Designing a minibinder against a Rickettsia PDZ domain

How does a small protein take hold of the edge of a beta sheet? The exposed backbone offers hydrogen bonds, but water can make those too, so a binder must also fit the mixture of oily and polar side chains around it. Our target is the PDZ domain of the probable periplasmic serine endoprotease DegP-like from Rickettsia conorii, and our binder has 88 residues. All the structures here are modelled, so every effect on binding is a prediction rather than a measurement.

Here is the target: NLSITKNNITFGNLTEELRQKYTIPQDKMGIVITNIDEEESSFKIGDLITNINQKSIDDISKLEELYENAKKSDKKNILLLIERG

And here is the starting design: QETAFFMVGNGKRPTGESMAEWVLDNKAKNDPIADKLLKKAVKEASKKGKKNKRKALKQAKKTLKYFQRTDSTGAQLMTLVIRQIEKD

Modelled complex:
């Protein structure tokens, strides 16, 4: 329940520490990208992921569930909604 | 605010084909017109070469025009698909 890494991108549950570090207001919910281990990425550290497959999320366990279900179903993508400040 | 496709599996980046497949799977379930347009867009996007790239873009733009009238979220997603096909 601290963080999870998929595709060399690390996602973390929002804590007060991460909200302060990435300037994420208290009224915003989601999971935040805390690390990117690749040279080129469409994502940036500090991105707030608010929805996956058009469903709101606030816990990395939901990312893991949706990612693994897509993988088991041989789906190629999930859709992320990102707030970038 | 942005929307991005996230590749599932071996860390490969999304392609125009894989993104179009997502739209087909999620936006065409109860829409036979969208189903036909998206199946054709996926098929053209799966082919290689400059000529096939032009065909894929033509089909994706036709799908975009349909969604502009019927499903604004679908239209936004097709704009992303078109941008990715252009990069492929």
């Amino acid at each position: 329940n601290l963080s999870i890494t998929k595709n060399n991108i690390t996602f973390g549950n929002l804590t007060e520490e991460l909200r302060q570090k990435y300037t994420i207001p208290q009224d915003k919910m989601g999971i935040v990208i805390t690390n990117i281990d690749e040279e080129e990425s469409s994502f940036k550290i500090g991105d707030l992921i608010t929805n996956i497959n058009q469903k709101s999320i606030d816990d990395i366990s939901k990312l893991e569930e949706l990612y693994e279900n897509a993988k088991k179903s041989d789906k190629k993508n999930i859709l992320l909604l990102i707030e970038r400040g | 605010q942005e929307t991005a496709f996230f590749m599932v599996g071996n860390g490969k980046r999304p392609t125009g084909e894989s993104m179009a497949e997502w739209v087909l799977d999620n936006k065409a379930k109860n829409d036979p017109i969208a189903d036909k347009l998206l199946k054709k867009a996926v098929k053209e996007a799966s082919k290689k070469g400059k000529k096939n790239k032009r065909k894929a873009l033509k089909q994706a733009k036709k799908t975009l025009k349909y969604f502009q009238r019927t499903d604004s979220t679908g239209a936004q997603l097709m704009t992303l698909v078109i941008r990715q096909i252009e990069k492929d």

The binder's first strand lies alongside a target strand, with binder residues 2, 4, 6 and 8 making backbone hydrogen bonds to the target's Ile82, Leu80, Ile78 and Lys76. Two binder helices add contacts nearby. Each variant is made from the best design so far, which we will call the template.

Variant N10Q is predicted to preserve affinity. Asn10 sits in a binder loop with no lasting hold on the target, and the longer glutamine only grazes the target's Asn7 and Tyr67. The template stays as it is.

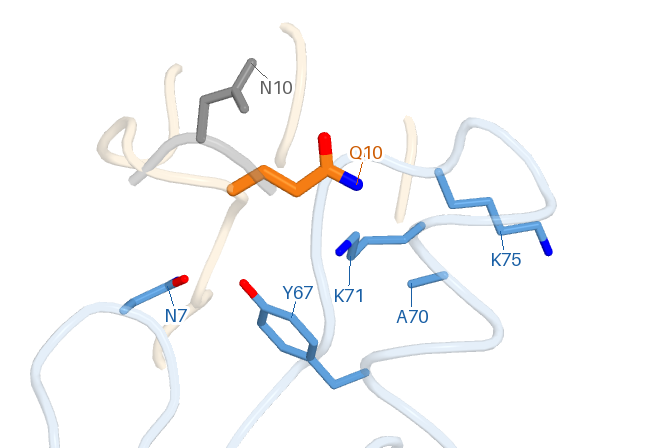
N10Q near target Asn7 and Tyr67, with the old binder laid onto the new pose, the old side chain gray, the new one orange and target residues blue. Throughout, dashed lines are the polar contacts of just the one model drawn; the text counts only contacts that most of the models share.

Consider D25E. Relative to the template, predicted affinity is neither raised nor lowered. Asp25, on the binder's first helix, forms a salt bridge with the target's Lys75. Glutamate keeps the negative charge but simply rests against that lysine, and we stay with aspartate.

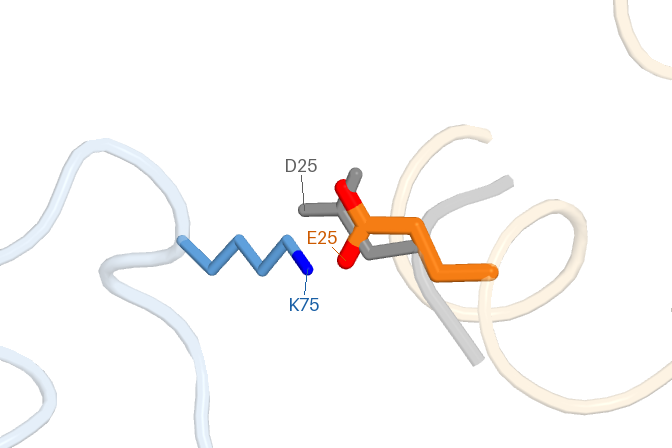
D25E beside target Lys75.

For the F6M variant, modelled binding improves greatly. The binder's Phe6 points from the strand into a largely hydrophobic patch that includes the target's Phe11, Phe43, Tyr67 and Ile78. Methionine keeps these neighbours while giving up target Lys6 and Leu80, and the binder's Met7 and Ser18 gain backbone hydrogen bonds to target Asn77. Perhaps a flexible chain lets this template settle more comfortably than a rigid ring does. Met6 joins the template.

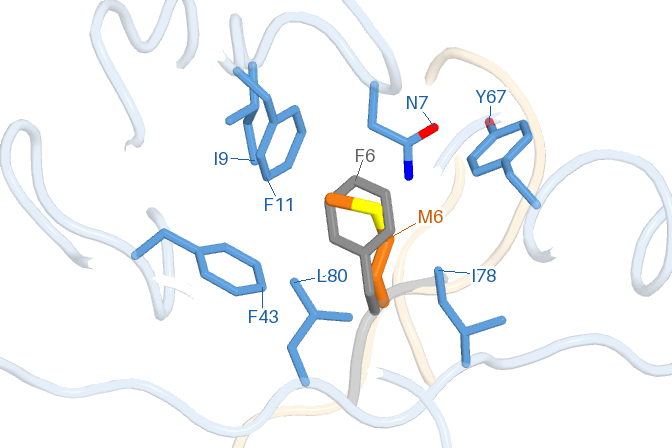
F6M among target Phe11, Phe43, Tyr67 and Ile78.

V8Q, when placed in the template, shifts predicted binding very unfavorably. Just past the strand, the binder's Val8 nestles against the target's helical Tyr67, Ala70 and Lys71 and pairs with the backbone of target Lys76. Glutamine trades all this for target Asn7 and Asn77. The pose moves, and binder residues 2 and 4 lose their backbone pairing. A compact nonpolar group seems to anchor this end, and we keep valine.

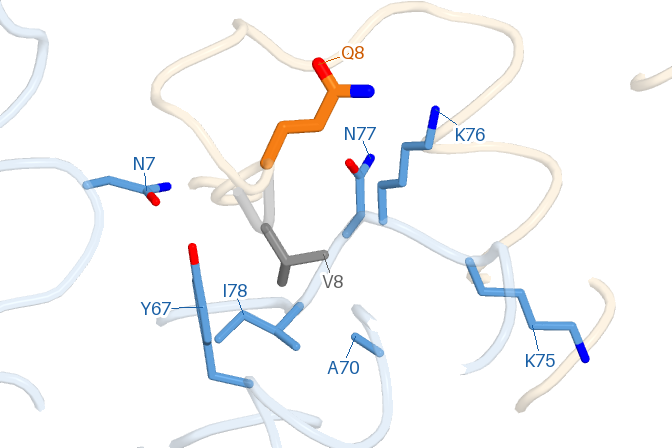
V8Q with target Asn7, Tyr67, Ala70 and Lys76.

Variant Q1L+W22S is predicted to lower affinity sharply. At the binder's tip, residue 1 moves from target Leu81 to Glu83. On its first helix, Trp22 hydrogen bonds to target Asn53 and covers target Asn77 and Leu79, whereas serine offers only a hydrogen bond to that Asn77. Losing the broad ring is a plausible cause, although the pair cannot separate the swaps. Neither is kept.

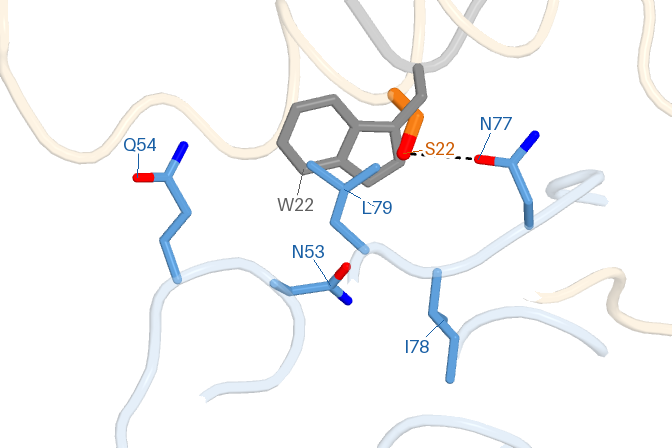
W22S facing target Asn53, Asn77 and Leu79.

Consider T3Y. Computed affinity rises far above the template's. Thr3, on the binder's strand, touches the target's Leu79; tyrosine spans both Leu79 and Leu81, and the binder's Gln1 picks up target Glu83. The ring probably shields leucine surface that threonine is too short to cover. Tyr3 is carried forward.

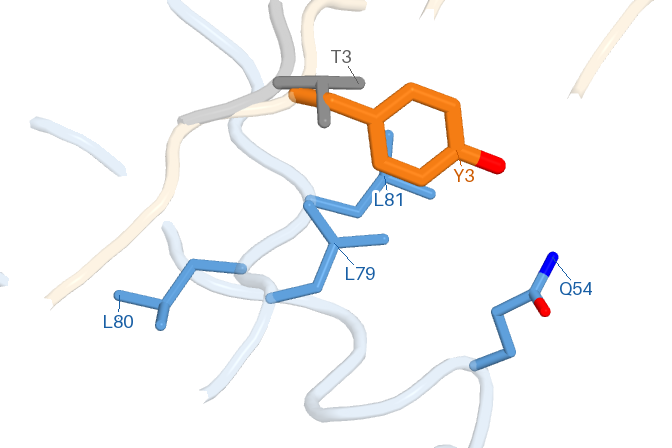
T3Y alongside target Leu79 and Leu81.

For the A4K+M6F variant, binding is expected to persist unchanged. The binder's Ala4 touches target Phe43. Lysine adds target Ile82 and a hydrogen bond to the backbone of target Ser42, but brings its positive charge near target Arg84, which loses its salt bridge to binder Glu2. Phenylalanine at binder position 6 recovers its original contacts. Why does undoing an earlier gain cost nothing? Lysine may compensate, or the ring may matter less in this template; we cannot tell which. The template stands.

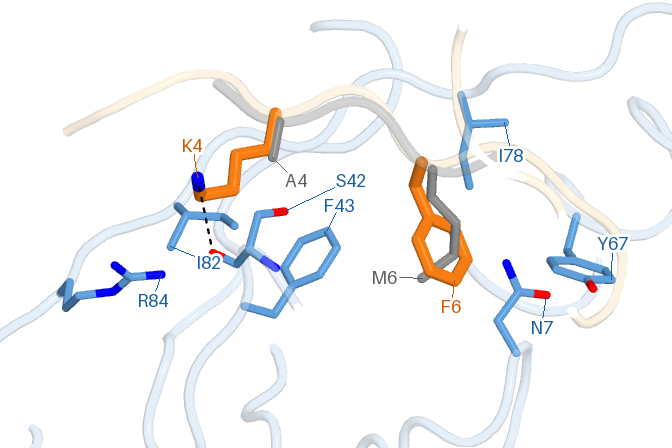
A4K+M6F with target Ser42, Phe43, Ile78 and Arg84.

D25E, placed in the current template, leaves modelled binding where it was. This time both acids form the salt bridge with the target's Lys75, whose flexible side chain can presumably accommodate either length. The binder retains Asp25.

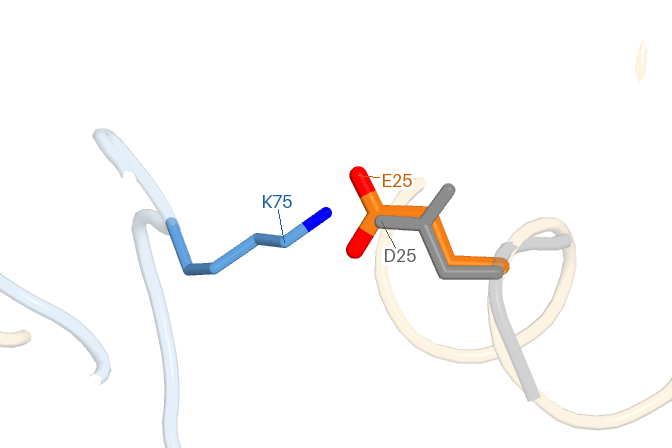
D25E and the target's Lys75.

Variant E2G+V8M is computed to lower affinity substantially. The binder's Glu2 pairs with the backbone of target Ile82 and forms a salt bridge with target Arg84; glycine, a poor strand former, does neither. At binder position 8, methionine still touches target Lys76 but loses valine's backbone bond and its contact with the target's helix. Both ends of the strand loosen, so either swap could be responsible, and both are dropped.

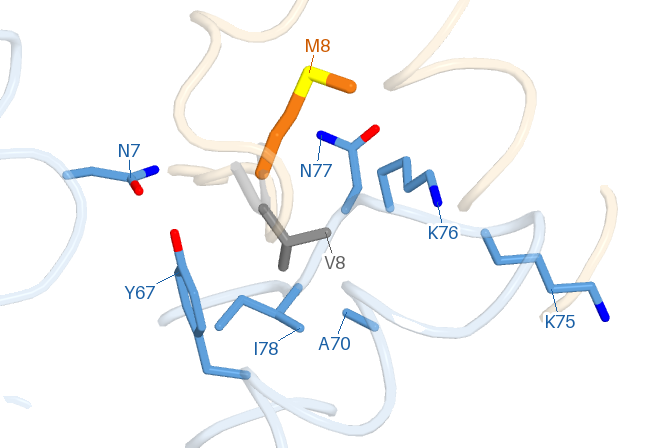
V8M near target Tyr67, Ala70 and Lys76.

Consider F5I. Predicted affinity falls far below the template's. Phe5, in the middle of the binder's strand, lies against the target's Asn77 and Leu79. With isoleucine the binder cannot be placed reliably, so we have no new contacts to read. Isoleucine is hydrophobic and suits strands, which suggests that the ring's size or flat shape matters. Phenylalanine stays.

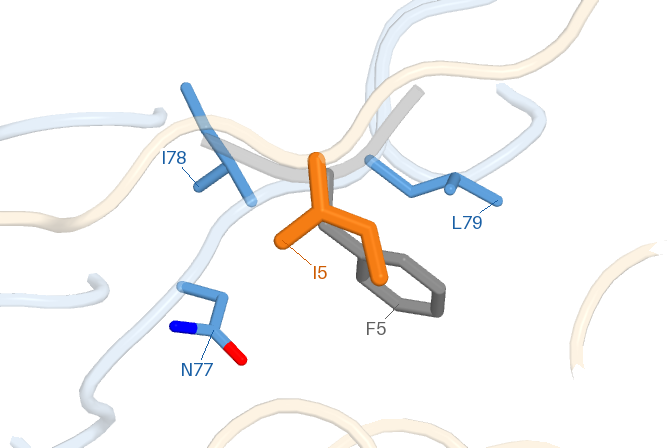
F5I with target Asn77, Ile78 and Leu79.

For the N10E+S18V variant, predicted binding holds about level. Glutamate at binder loop position 10 finds no stable partner. On the binder's first helix, valine replaces Ser18's hydrogen bonds to target Asn77 with simple packing and still touches target Lys76, while binder Met6 exchanges some neighbours. The new packing may offset the lost bonds. Neither swap is adopted.

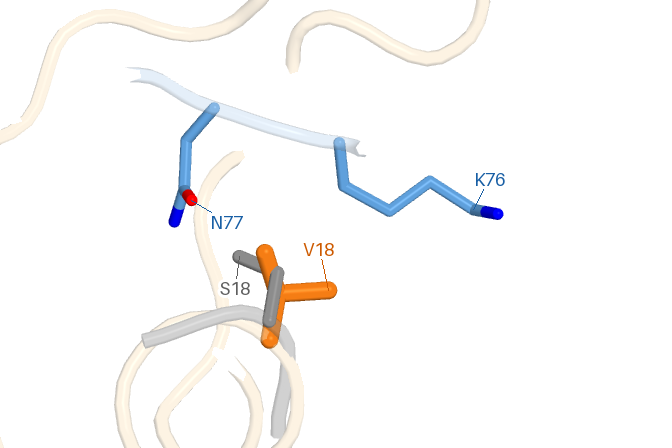
S18V beside target Lys76 and Asn77.

L77M, when placed in the template, leaves computed binding essentially where it was. Leu77, on the binder's fourth helix, leans on the target's Leu79. Methionine does the same and also reaches target Gln54, apparently to little effect, so we keep leucine.

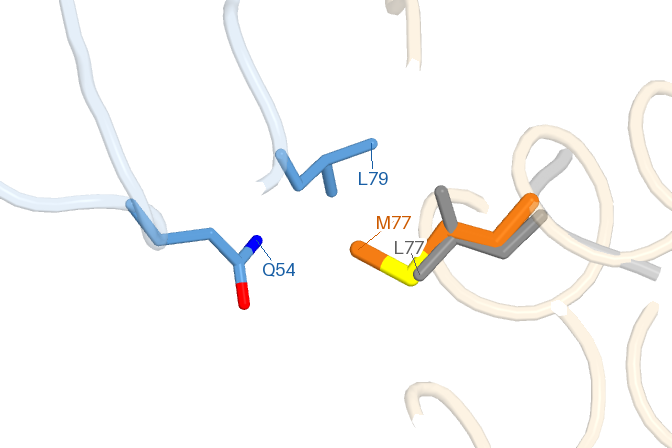
L77M next to target Gln54 and Leu79.

Variant M6Y+E86K is predicted to weaken affinity greatly. Tyrosine at binder position 6 keeps methionine's neighbours and adds target Leu80 and a hydrogen bond to the backbone of target Lys6, while binder Met7 loses its bond to target Asn77. Residue 86, on the binder's fourth helix, stays clear of the target either way. The contacts do not explain so large a drop. Burying a hydroxyl may be costly, but the charge reversal could also contribute. The template is unchanged.

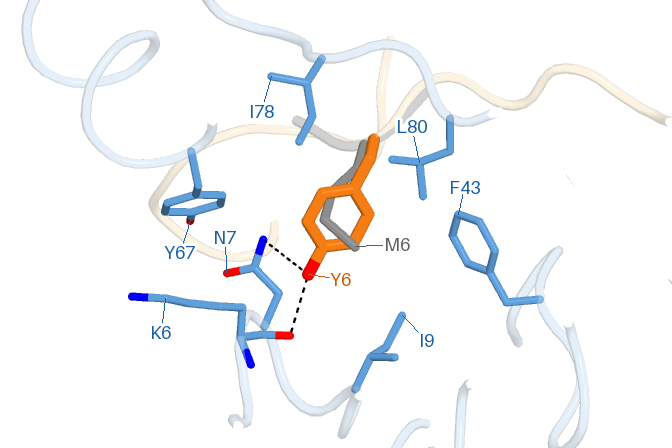
M6Y among target Lys6, Phe43, Tyr67 and Leu80.

Consider W22V. Relative to the template, modelled affinity is much lower. Valine still touches the target's Asn77 and Leu79, but lacks tryptophan's hydrogen bond to target Asn53 and its packing against that residue and neighbouring Gln54. The binder's Asn26 makes new bonds to target Gln54, evidently without making up the difference. This single swap points to the value of the large indole ring, which we keep.

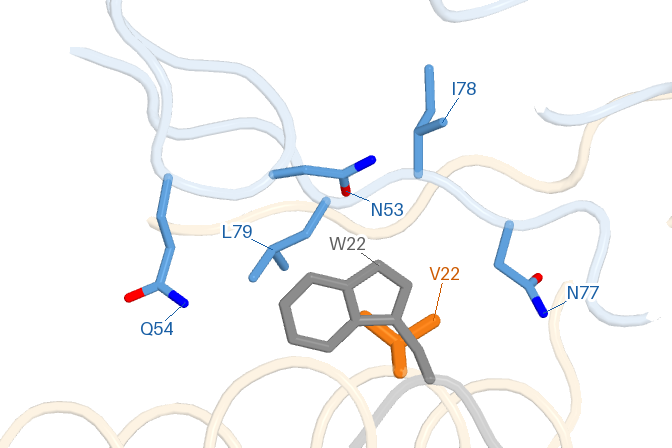
W22V facing target Asn53, Gln54, Asn77 and Leu79.

For the F5A variant, binding is expected to deteriorate severely. Alanine removes the ring that covers the target's Asn77 and Leu79, and again no trustworthy pose emerges. Since neither a small nor a branched aliphatic group substitutes, the binder's Phe5 may help organize the interface. It remains in place.

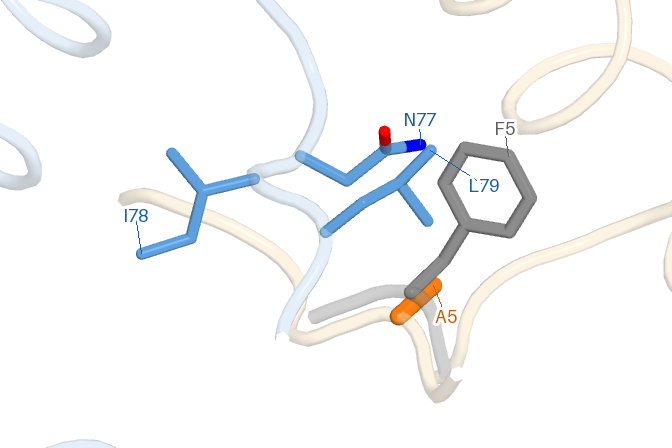
F5A with target Asn77, Ile78 and Leu79.

E2H+M7P, when placed in the template, shifts predicted binding favorably. Histidine at binder position 2 keeps the backbone pairing with target Ile82 and trades the salt bridge for packing against target Ile82 and Arg84. Proline, at the other end of the binder's strand, retains the backbone bond to target Asn7 but gives up target Lys76 and Asn77. Nearby, binder Met6 gains target Lys6 and Leu80 and loses Tyr67. Histidine's packing or proline's stiffening of the backbone could help, but neither can be credited alone. Both enter the template.

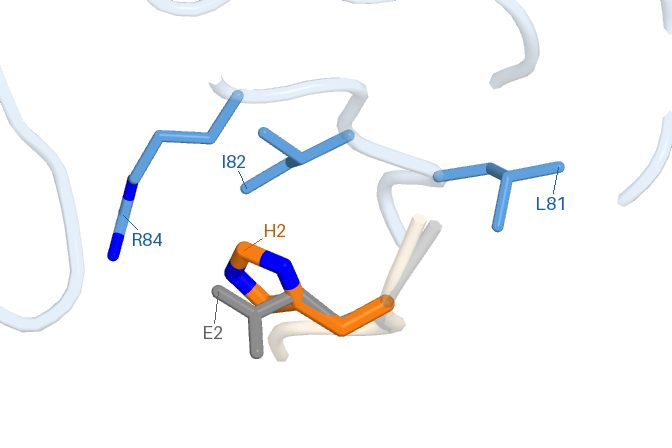
E2H alongside target Leu81, Ile82 and Arg84.

Variant W22V, made in this new template, is predicted to lower affinity steeply. Tryptophan here spans the target's Asn53, Gln54 and Leu79, while valine reaches only Asn77 and Leu79. The binder's Asn26 again bonds to target Gln54 without rescuing the result, so tryptophan stays.

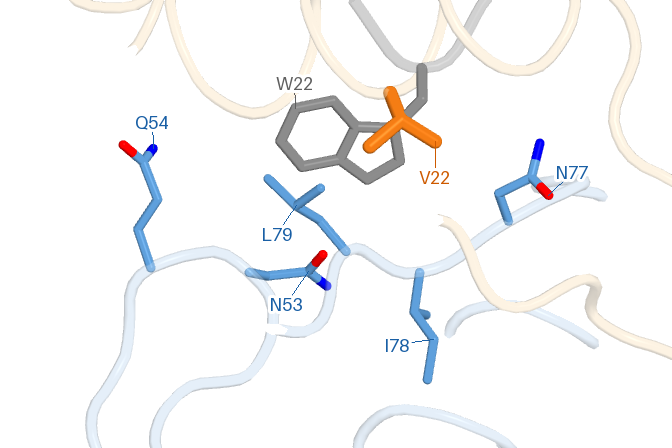
W22V with target Asn53, Gln54 and Leu79.

Consider S18Q+D25E. Computed affinity is about the same as the template's. On the binder's first helix, glutamine keeps serine's contact with target Lys76 and the backbone bond to target Asn77, but loses the other hydrogen bond to that asparagine. Glutamate maintains the salt bridge to target Lys75. These positions appear tolerant, and the template stays as it is.

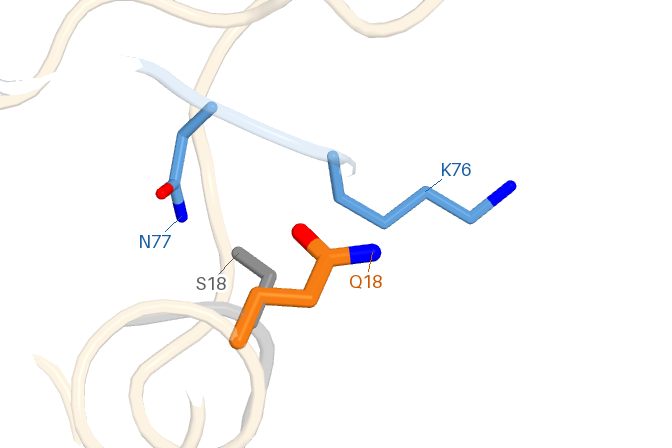
S18Q beside target Lys76 and Asn77.

For the M6V variant, modelled binding deteriorates. Valine preserves the strand pairing and touches the target's Phe43, Ile78 and Leu80, but loses methionine's contacts with target Lys6, Asn7 and Phe11. It is probably too short to fill the patch, and we keep methionine.

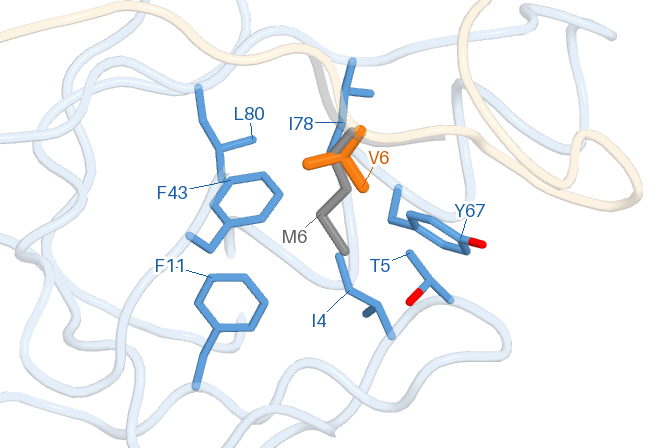
M6V among target Phe11, Phe43, Ile78 and Leu80.

The best design overall therefore carries E2H+T3Y+F6M+M7P. Its interface is modelled with confidence, and it is predicted to bind far better than the starting design.

Here is its sequence: QHYAFMPVGNGKRPTGESMAEWVLDNKAKNDPIADKLLKKAVKEASKKGKKNKRKALKQAKKTLKYFQRTDSTGAQLMTLVIRQIEKD

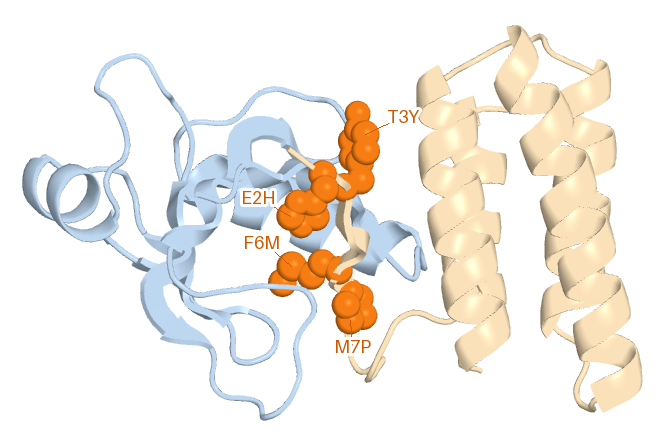
The whole final complex, with the target pale blue, the binder pale orange and the side chains that differ from the start as orange spheres.

So what does this target want? The predictions favor a binder strand paired along the target's backbone from Lys76 to Ile82, with well-fitted side chains on both faces. On one face they favor a long, flexible, nonpolar methionine at binder position 6, reaching target Phe11 and Phe43, and a compact valine at binder position 8 against the target's helix. On the other they favor aromatic rings: the binder's Tyr3, Phe5 and Trp22 gather around target Leu79, with the tryptophan also hydrogen bonding to target Asn53. The binder's His2 and Pro7 are favored as a pair, while its positions 10, 18, 25 and 77 tolerate the swaps tried, although only acids are sampled at 25.

The predictions argue against replacing the rings at binder positions 5 and 22 with smaller groups, shortening position 6 to valine, or putting glutamine at 8. Glycine at 2, tyrosine at 6 and methionine at 8 are also suspect, though each is seen only alongside another swap.